Researcher: The target is a DUF3574 domain-containing protein from an Acidobacteriota bacterium, with the sequence: MLQPNSVKITMLFPLFANDRAPFPLETWKWWSRSIIAIGAYHEFFTRGEWEGQFEHHRCVTMILESDQQFEQVEAFLREAREKFGQQVMYLEAANVYFQLV

The starting design is a minibinder of 92 residues: MSKSSEPISRSTFEKNGLTVEVIAYKEQYALRIRETSKPDKILFELFLQRDVNRTIILYMDAPGKGFKIIINLTDDSIDITILSEEEEEEEQ

Here is the predicted structure of the unmutated complex.
């Protein structure tokens, strides 16, 4: 079994406001500038179901390179909670084996 | 199947007027957050597959102030920490 050597984080961002309206372009411009400044990431889009409603998210994963990068992520998510008008923002961290080949 | 829906374990932690509950089932976790004084009202609920050990961090503004909730999930434990905005500043 490979031993974990890295931390992977996963962040979830809603595609639509709670009233199903799209977020302003300026919100996504802020989002893009902010995430690029933190580090390299991968993204994908998901659709889930909650109480008979579909929810759509922009999912972002990063392999963390430093504690400073994690602090940047925390600050980013706290500001994102406000900008996306959410009561809760979700972050997941897991130990993984990561190797560039 | 009725036995697949029985909880394997349950962890509950109350602090700062919040109750955080994590229920482990065979294939998933159920995470619930509520105001301790309003047990019938769930503020946040999430179901997660049990596929890896992970830490879940929630940044929320309820009941009317900022909280950081940290949930560590391993094969044999569920550990819940609730930090208010003030408590986070003291840990720096």
């Amino acid at each position: 079994m490979l031993q974990p050597n890295s931390v992977k984080i996963t962040m979830l961002f809603p595609l639509f406001a709670n009233d199903r309206a799209p977020f302003p372009l300026e919100t996504w411009k802020w989002w893009s500038r902010s995430i690029i400044a933190i580090g390299a990431y991968h993204e994908f889009f998901t659709r889930g179901e909650w109480e008979g409603q579909f929810e759509h998210h922009r999912c972002v994963t990063m392999i963390l390179e430093s504690d400073q990068q994690f602090e940047q992520v925390e600050a980013f998510l706290r500001e994102a909670r406000e900008k996306f008008g959410q009561q809760v923002m979700y972050l997941e961290a897991a130990n993984v084996y990561f190797q560039l080949v | 199947m009725s036995k697949s829906s029985e909880p394997i374990s349950r962890s509950t932690f109350e602090k700062n007027g919040l109750t955080v509950e994590v229920i482990a089932y065979k294939e998933q976790y159920a995470l619930r957050i509520r105001e301790t004084s309003k047990p019938d009202k769930i503020l946040f609920e999430l179901f997660l597959q049990r596929d890896v050990n992970r830490t879940i961090i929630l940044y929320m503004d309820a009941p009317g102030k900022g909280f950081k909730i940290i949930i560590n999930l391993t094969d044999d434990s569920i550990d819940i920490t609730i930090l208010s905005e003030e408590e986070e500043e003291e840990e720096q």

How does it sit on the target?

Modeller: The structures and binding outcomes here are computed predictions, not measurements. The binder's fifth strand runs along a target strand, with binder T55, I57, Y59 and D61 making backbone hydrogen bonds to target A93, L91, M89 and Q87, respectively. Binder F44, L46, I56, L58 and M60 cover the patch formed by target V88 and Y90. On the other face, binder I57 and Y59 reach a target helix. Salt bridges join binder R54 to target E92, and binder D61, K68 and E88 to target R81, E74 and R78.

Researcher: Does E88L, in the binder's helix, weaken the interaction with the target?

Modeller: Yes, it is predicted to weaken it. The glutamate pairs with target R78, and leucine has no charge to offer that arginine. The variant cannot be placed reliably on the target, so blaming the missing salt bridge is an inference.

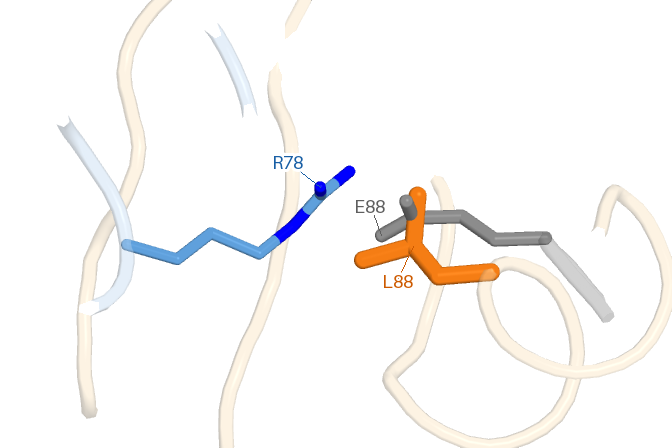
Binder substitution E88L beside target R78, with the old side chain gray, the new one orange and the target residue blue. These views use one predicted model apiece and draw its polar contacts as dashes; a bond that most other predictions lack is treated as absent in the text.

Researcher: Suppose E88Y is introduced instead. What happens to binding?

Modeller: It is expected to weaken. Tyrosine can in principle stack against an arginine, but it cannot reproduce the glutamate's salt bridge to target R78. The modelled placement is too uncertain to say where the ring goes.

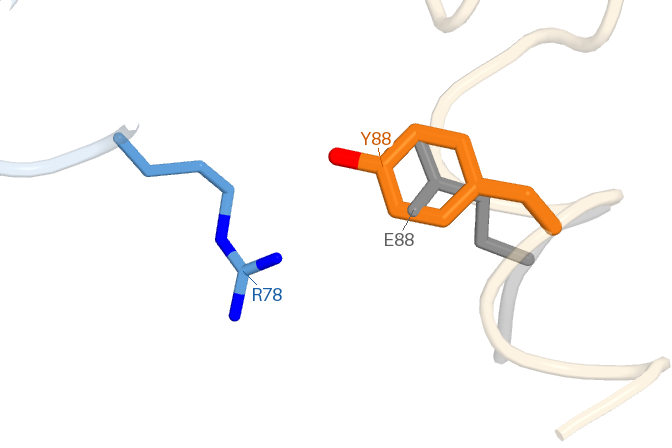
Binder substitution E88Y, shown with target R78.

Researcher: Assuming the E45F variant were built, would it beat the best design so far?

Modeller: Probably not; they are predicted to be even. On the binder's fourth strand, glutamate only grazes target W50. Phenylalanine rests against that tryptophan, and binder I42 joins it, yet the added packing brings no clear benefit. The starting design stays.

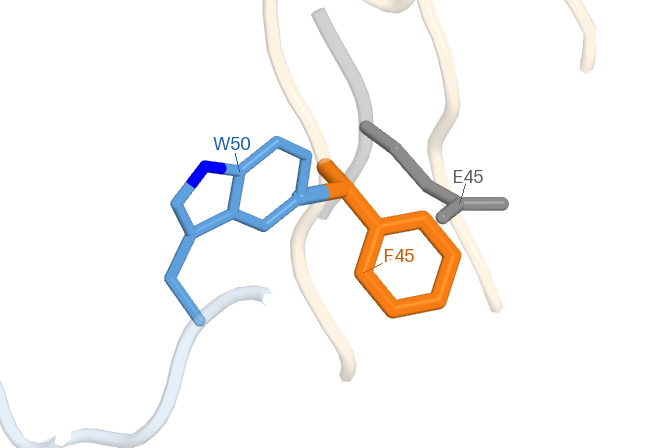
Binder substitution E45F, shown with target W50.

Researcher: Would E88R be a gain or a loss for binding?

Modeller: A large predicted loss. It puts a positive side chain where the glutamate pairs with target R78. No dependable bound arrangement emerges, but charge repulsion could explain why arginine fares worse than neutral leucine or tyrosine.

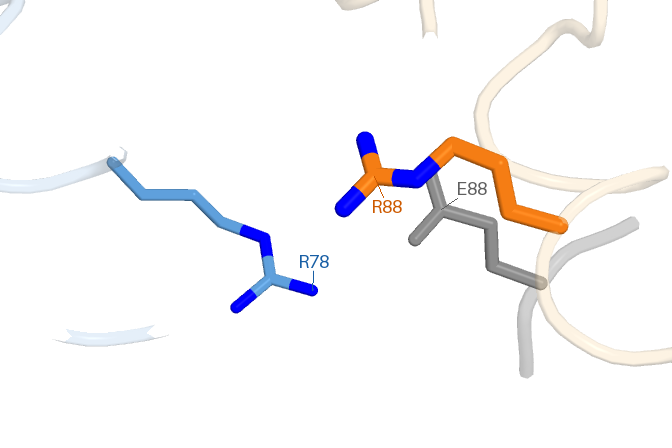
Binder substitution E88R, shown with target R78.

Researcher: How do you rate L46G as a modification to the binder?

Modeller: Neutral for predicted binding. This fourth-strand leucine lies against target Y90, whereas glycine keeps no lasting contact with the target. That suggests the leucine contributes little, despite sitting in the interface.

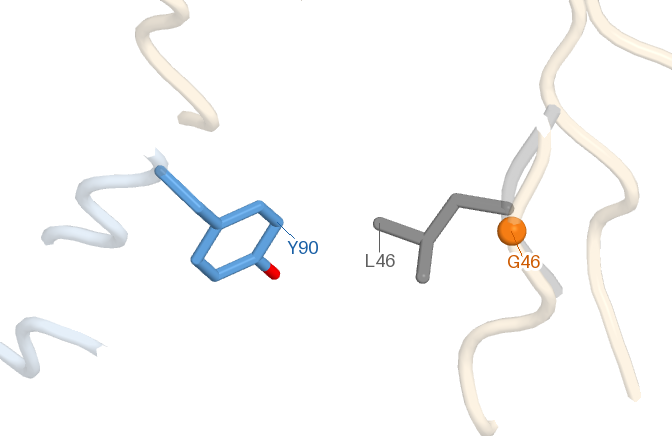
Binder substitution L46G, shown with target Y90.

Researcher: Does I57G weaken the interaction?

Modeller: Yes, the predicted weakening is large. In the middle of the binder's pairing strand, isoleucine nestles against target F70 and L91 while its backbone bonds to the latter. The glycine variant has no trustworthy placement. Glycine removes the hydrophobic side chain and makes a strand more flexible, and either effect could be responsible.

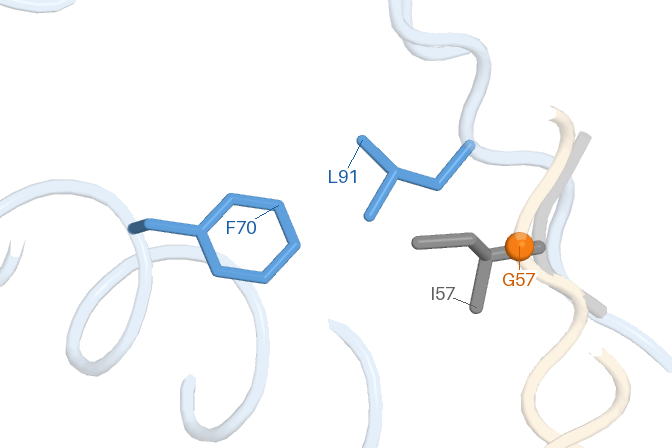
Binder substitution I57G, shown with target F70 and L91.

Researcher: Suppose L46R is introduced. What happens to binding?

Modeller: It is predicted to improve greatly, making this the best design so far. Arginine lies against target Y90 as leucine does, but also hydrogen bonds to it, and binder F44 now reaches the same ring. Since glycine here changes little, the benefit plausibly comes from what arginine adds: a polar tip on a chain long enough to pack.

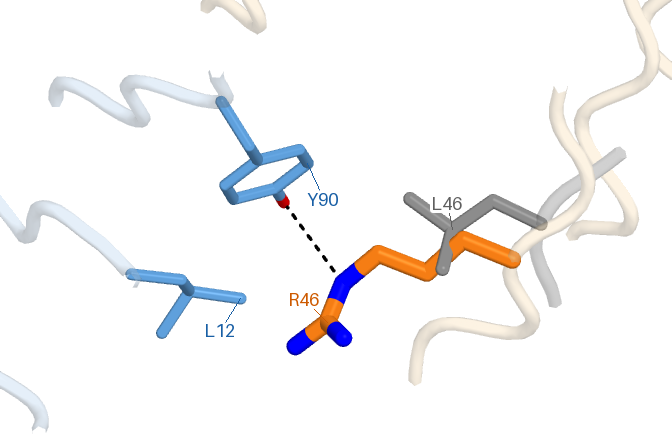
Binder substitution L46R, shown with target L12 and Y90.

Researcher: Assuming M60V were built on top of L46R, would it beat the best design so far?

Modeller: Most likely, yes. Computed binding improves, and M60V is carried forward. Both methionine and valine touch target V88 from the pairing strand, while the variant gains packing of binder I57 against target F70 and binder Y59 against target M89. Valine's branched shape favors strands, so it may help seat this segment.

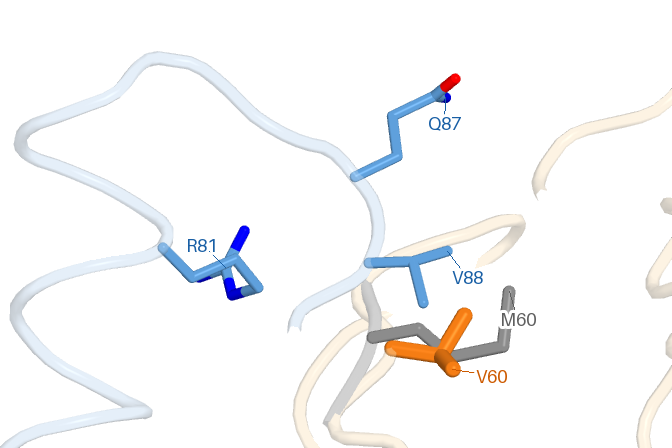
Binder substitution M60V, shown with target R81, Q87 and V88.

Researcher: Would F47Y, on the fourth strand, be a gain or a loss?

Modeller: Neither, by the prediction, so it is not kept. Although binder F47 touches target W50 in the starting design, neither ring holds a contact in this trial, leaving the added hydroxyl without a target partner. Binder K68 also comes near the similarly charged target R78, with no evident cost.

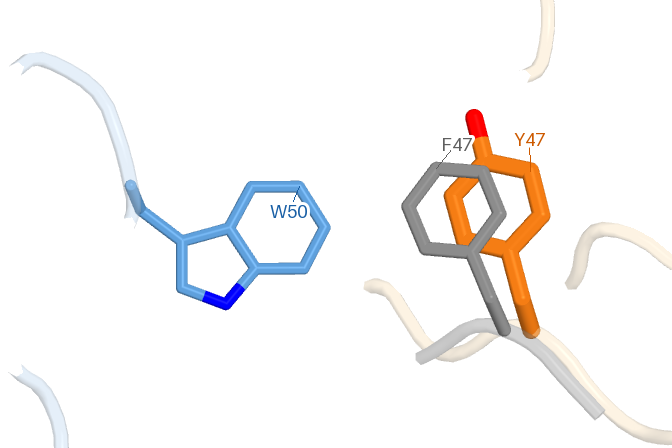
Binder substitution F47Y, shown with target W50.

Researcher: How do you rate G66D, on the sixth strand?

Modeller: Beneficial for predicted binding, and it joins L46R+M60V in the best design so far. Glycine hardly reaches target R78, whereas aspartate rests against it and forms salt bridges with target R78 and R81. Binder D61 loses its own bridge to target R81, and binder I57 loses contact with target F70. An acid placed to serve both arginines apparently outweighs those losses.

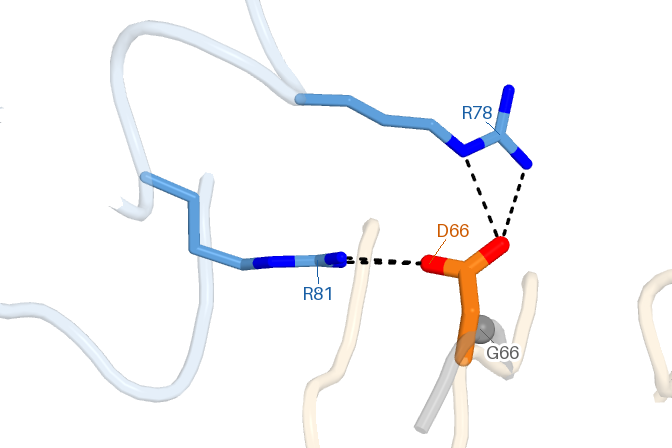
Binder substitution G66D, shown with target R78 and R81.

Researcher: Does T55P weaken the interaction?

Modeller: Yes, the modelled interaction weakens. Near the start of the pairing strand, the backbone hydrogen bond to target A93 survives, but binder R46 loses its hydrogen bond to target Y90. Proline restricts the backbone and usually suits strands poorly, so it may disturb the neighbouring strand too.

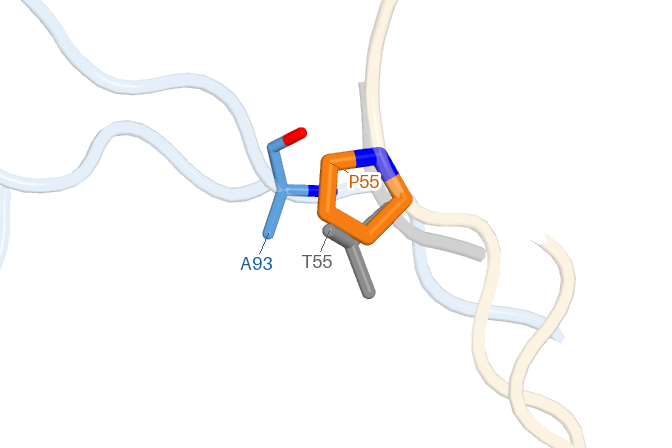
Binder substitution T55P, shown with target A93.

Researcher: Suppose I42L is introduced. What happens then?

Modeller: Little change in binding is expected. Isoleucine sits in a binder loop without a consistent target contact, and leucine merely brushes target W50 and E51. Exchanging similar hydrophobic side chains at this fringe seems to matter little, and the isoleucine stays.

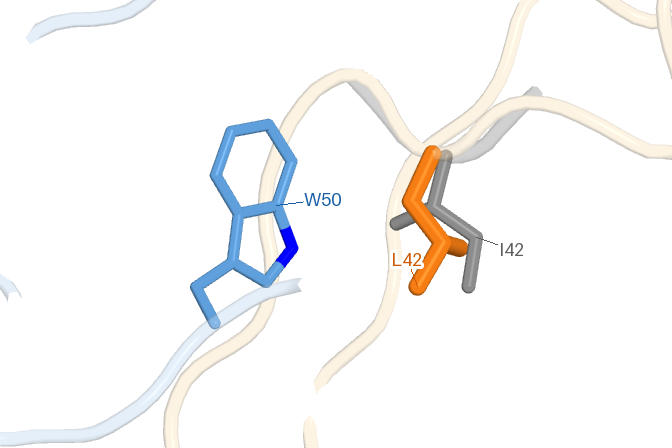
Binder substitution I42L, shown with target W50.

Researcher: Assuming the Y59N variant were built, would it beat the best design so far?

Modeller: Probably not; it is predicted to fall short. From the pairing strand, tyrosine lies against target E74, L77 and R78 and hydrogen bonds to that glutamate. Asparagine keeps the backbone bond to target M89, packs against it and hydrogen bonds to target R81, while binder I57 regains target F70. These contacts apparently cannot replace the ring's reach across the helix.

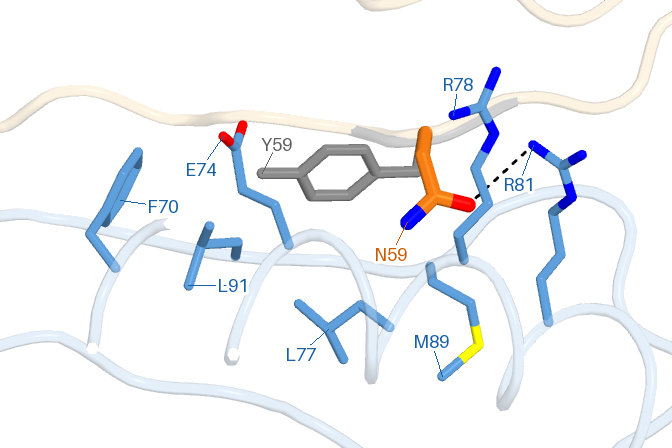
Binder substitution Y59N, shown with target residues including E74, L77, R78, R81 and M89.

Researcher: Would L58F be a gain or a loss for binding?

Modeller: Neither one, as modelled. Leucine and phenylalanine both cover target V88 and Y90 from the pairing strand. The patch seems to accept the larger hydrophobic group without rewarding it, so leucine remains.

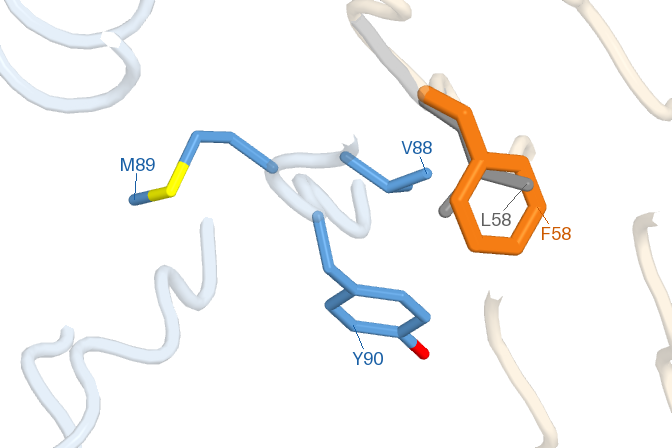
Binder substitution L58F, shown with target V88, M89 and Y90.

Researcher: How do you rate Y59S?

Modeller: Harmful to predicted binding. Serine keeps the backbone bond to target M89 and hydrogen bonds to target R81, but gives up tyrosine's contacts with target E74, L77 and R78. Binder I57 regains target F70, while binder E88 loses both its bridge to target R78 and its closeness to the like-charged target E74. As with asparagine, a small polar group seems a poor replacement for the ring.

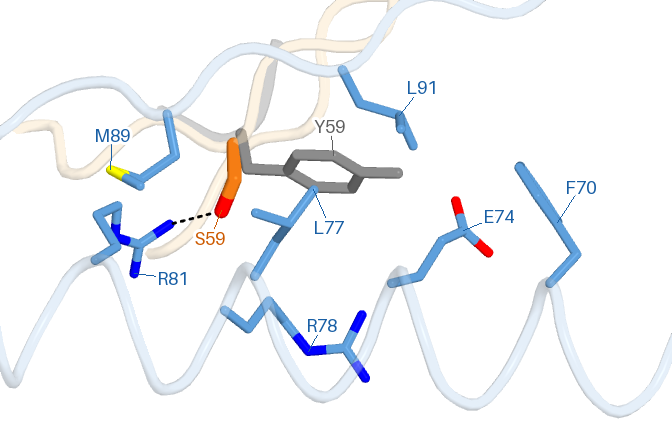
Binder substitution Y59S, shown with target residues including E74, L77, R78, R81 and M89.

Researcher: Does I57V weaken the interaction?

Modeller: No, the predicted interaction is essentially unaffected, and isoleucine is retained. Valine preserves both the backbone bond and the packing with target L91. Set beside the glycine trial, this suggests that a branched hydrophobic side chain matters more than its exact length.

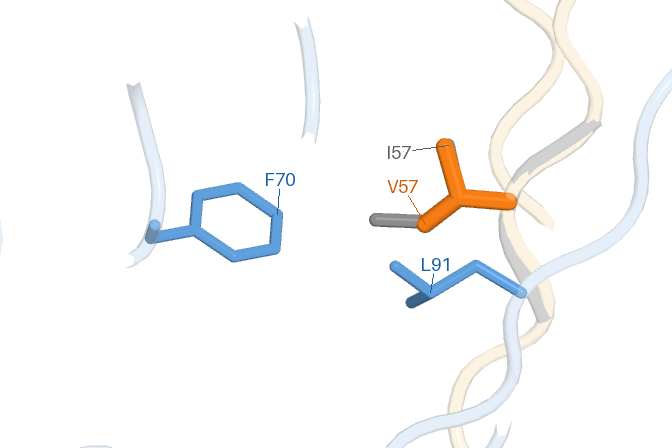
Binder substitution I57V, shown with target F70 and L91.

Researcher: Suppose F47Y is introduced now that G66D is present. What happens?

Modeller: Again, little change in binding is predicted. Neither phenylalanine nor tyrosine engages the target consistently from this fourth-strand position, and the substitution is left out.

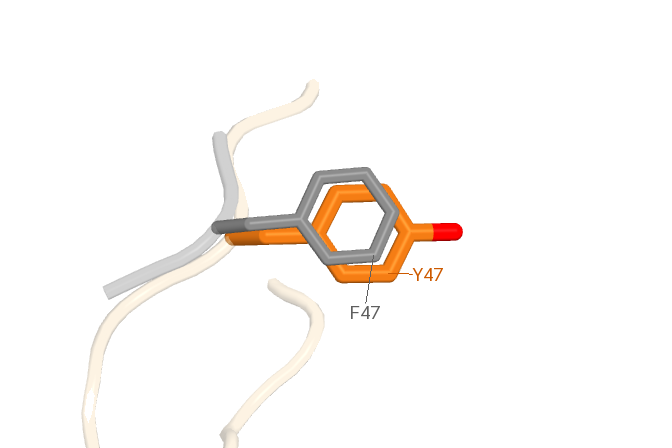
Binder substitution F47Y, with no target residue near enough to be drawn.

Researcher: Assuming the D61M variant were built, would it beat the best design so far?

Modeller: Probably not; their computed binding is about even. At the far end of the pairing strand, methionine keeps aspartate's packing against target R81 and its backbone pairing with target Q87. It removes a negative charge near target E82 but loses a further hydrogen bond to target Q87, and those effects may cancel.

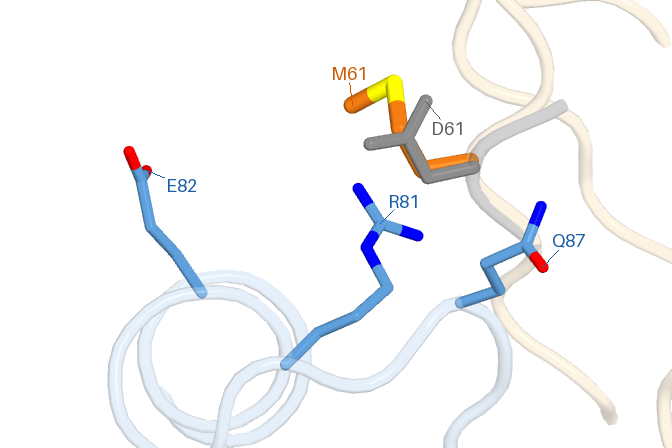
Binder substitution D61M, shown with target R81, E82 and Q87.

Researcher: Which design is best overall?

Modeller: L46R+M60V+G66D, which is predicted to bind far better than the starting design and has a confidently modelled interface. Its sequence is: MSKSSEPISRSTFEKNGLTVEVIAYKEQYALRIRETSKPDKILFERFLQRDVNRTIILYVDAPGKDFKIIINLTDDSIDITILSEEEEEEEQ

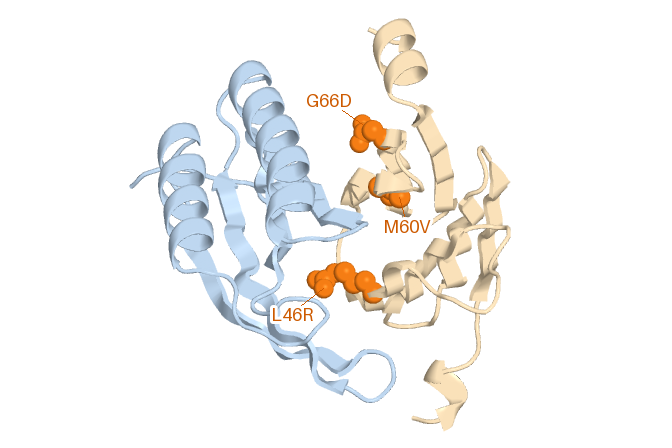
The whole final complex, with the target pale blue, the binder pale orange and the side chains of L46R+M60V+G66D as orange spheres.

Researcher: What does this target want from a binder?

Modeller: The predictions favor a strand paired with the target backbone from Q87 to A93, carrying isoleucine or valine at binder position 57 against target L91, and tyrosine at binder position 59 against the target helix. Over target V88 and Y90, they favor a binder with valine at 60, leucine or phenylalanine at 58, and arginine at 46 to combine packing with a hydrogen bond. They also favor acids at binder positions 66 and 88, facing the target's basic patch of R78 and R81.

In the binder, they argue against glycine at 57, proline at 55, small polar residues at 59, and removing or especially reversing the charge at 88. Substitutions at binder positions 42, 45 and 47 bring no clear predicted gain, even when they add packing against target W50.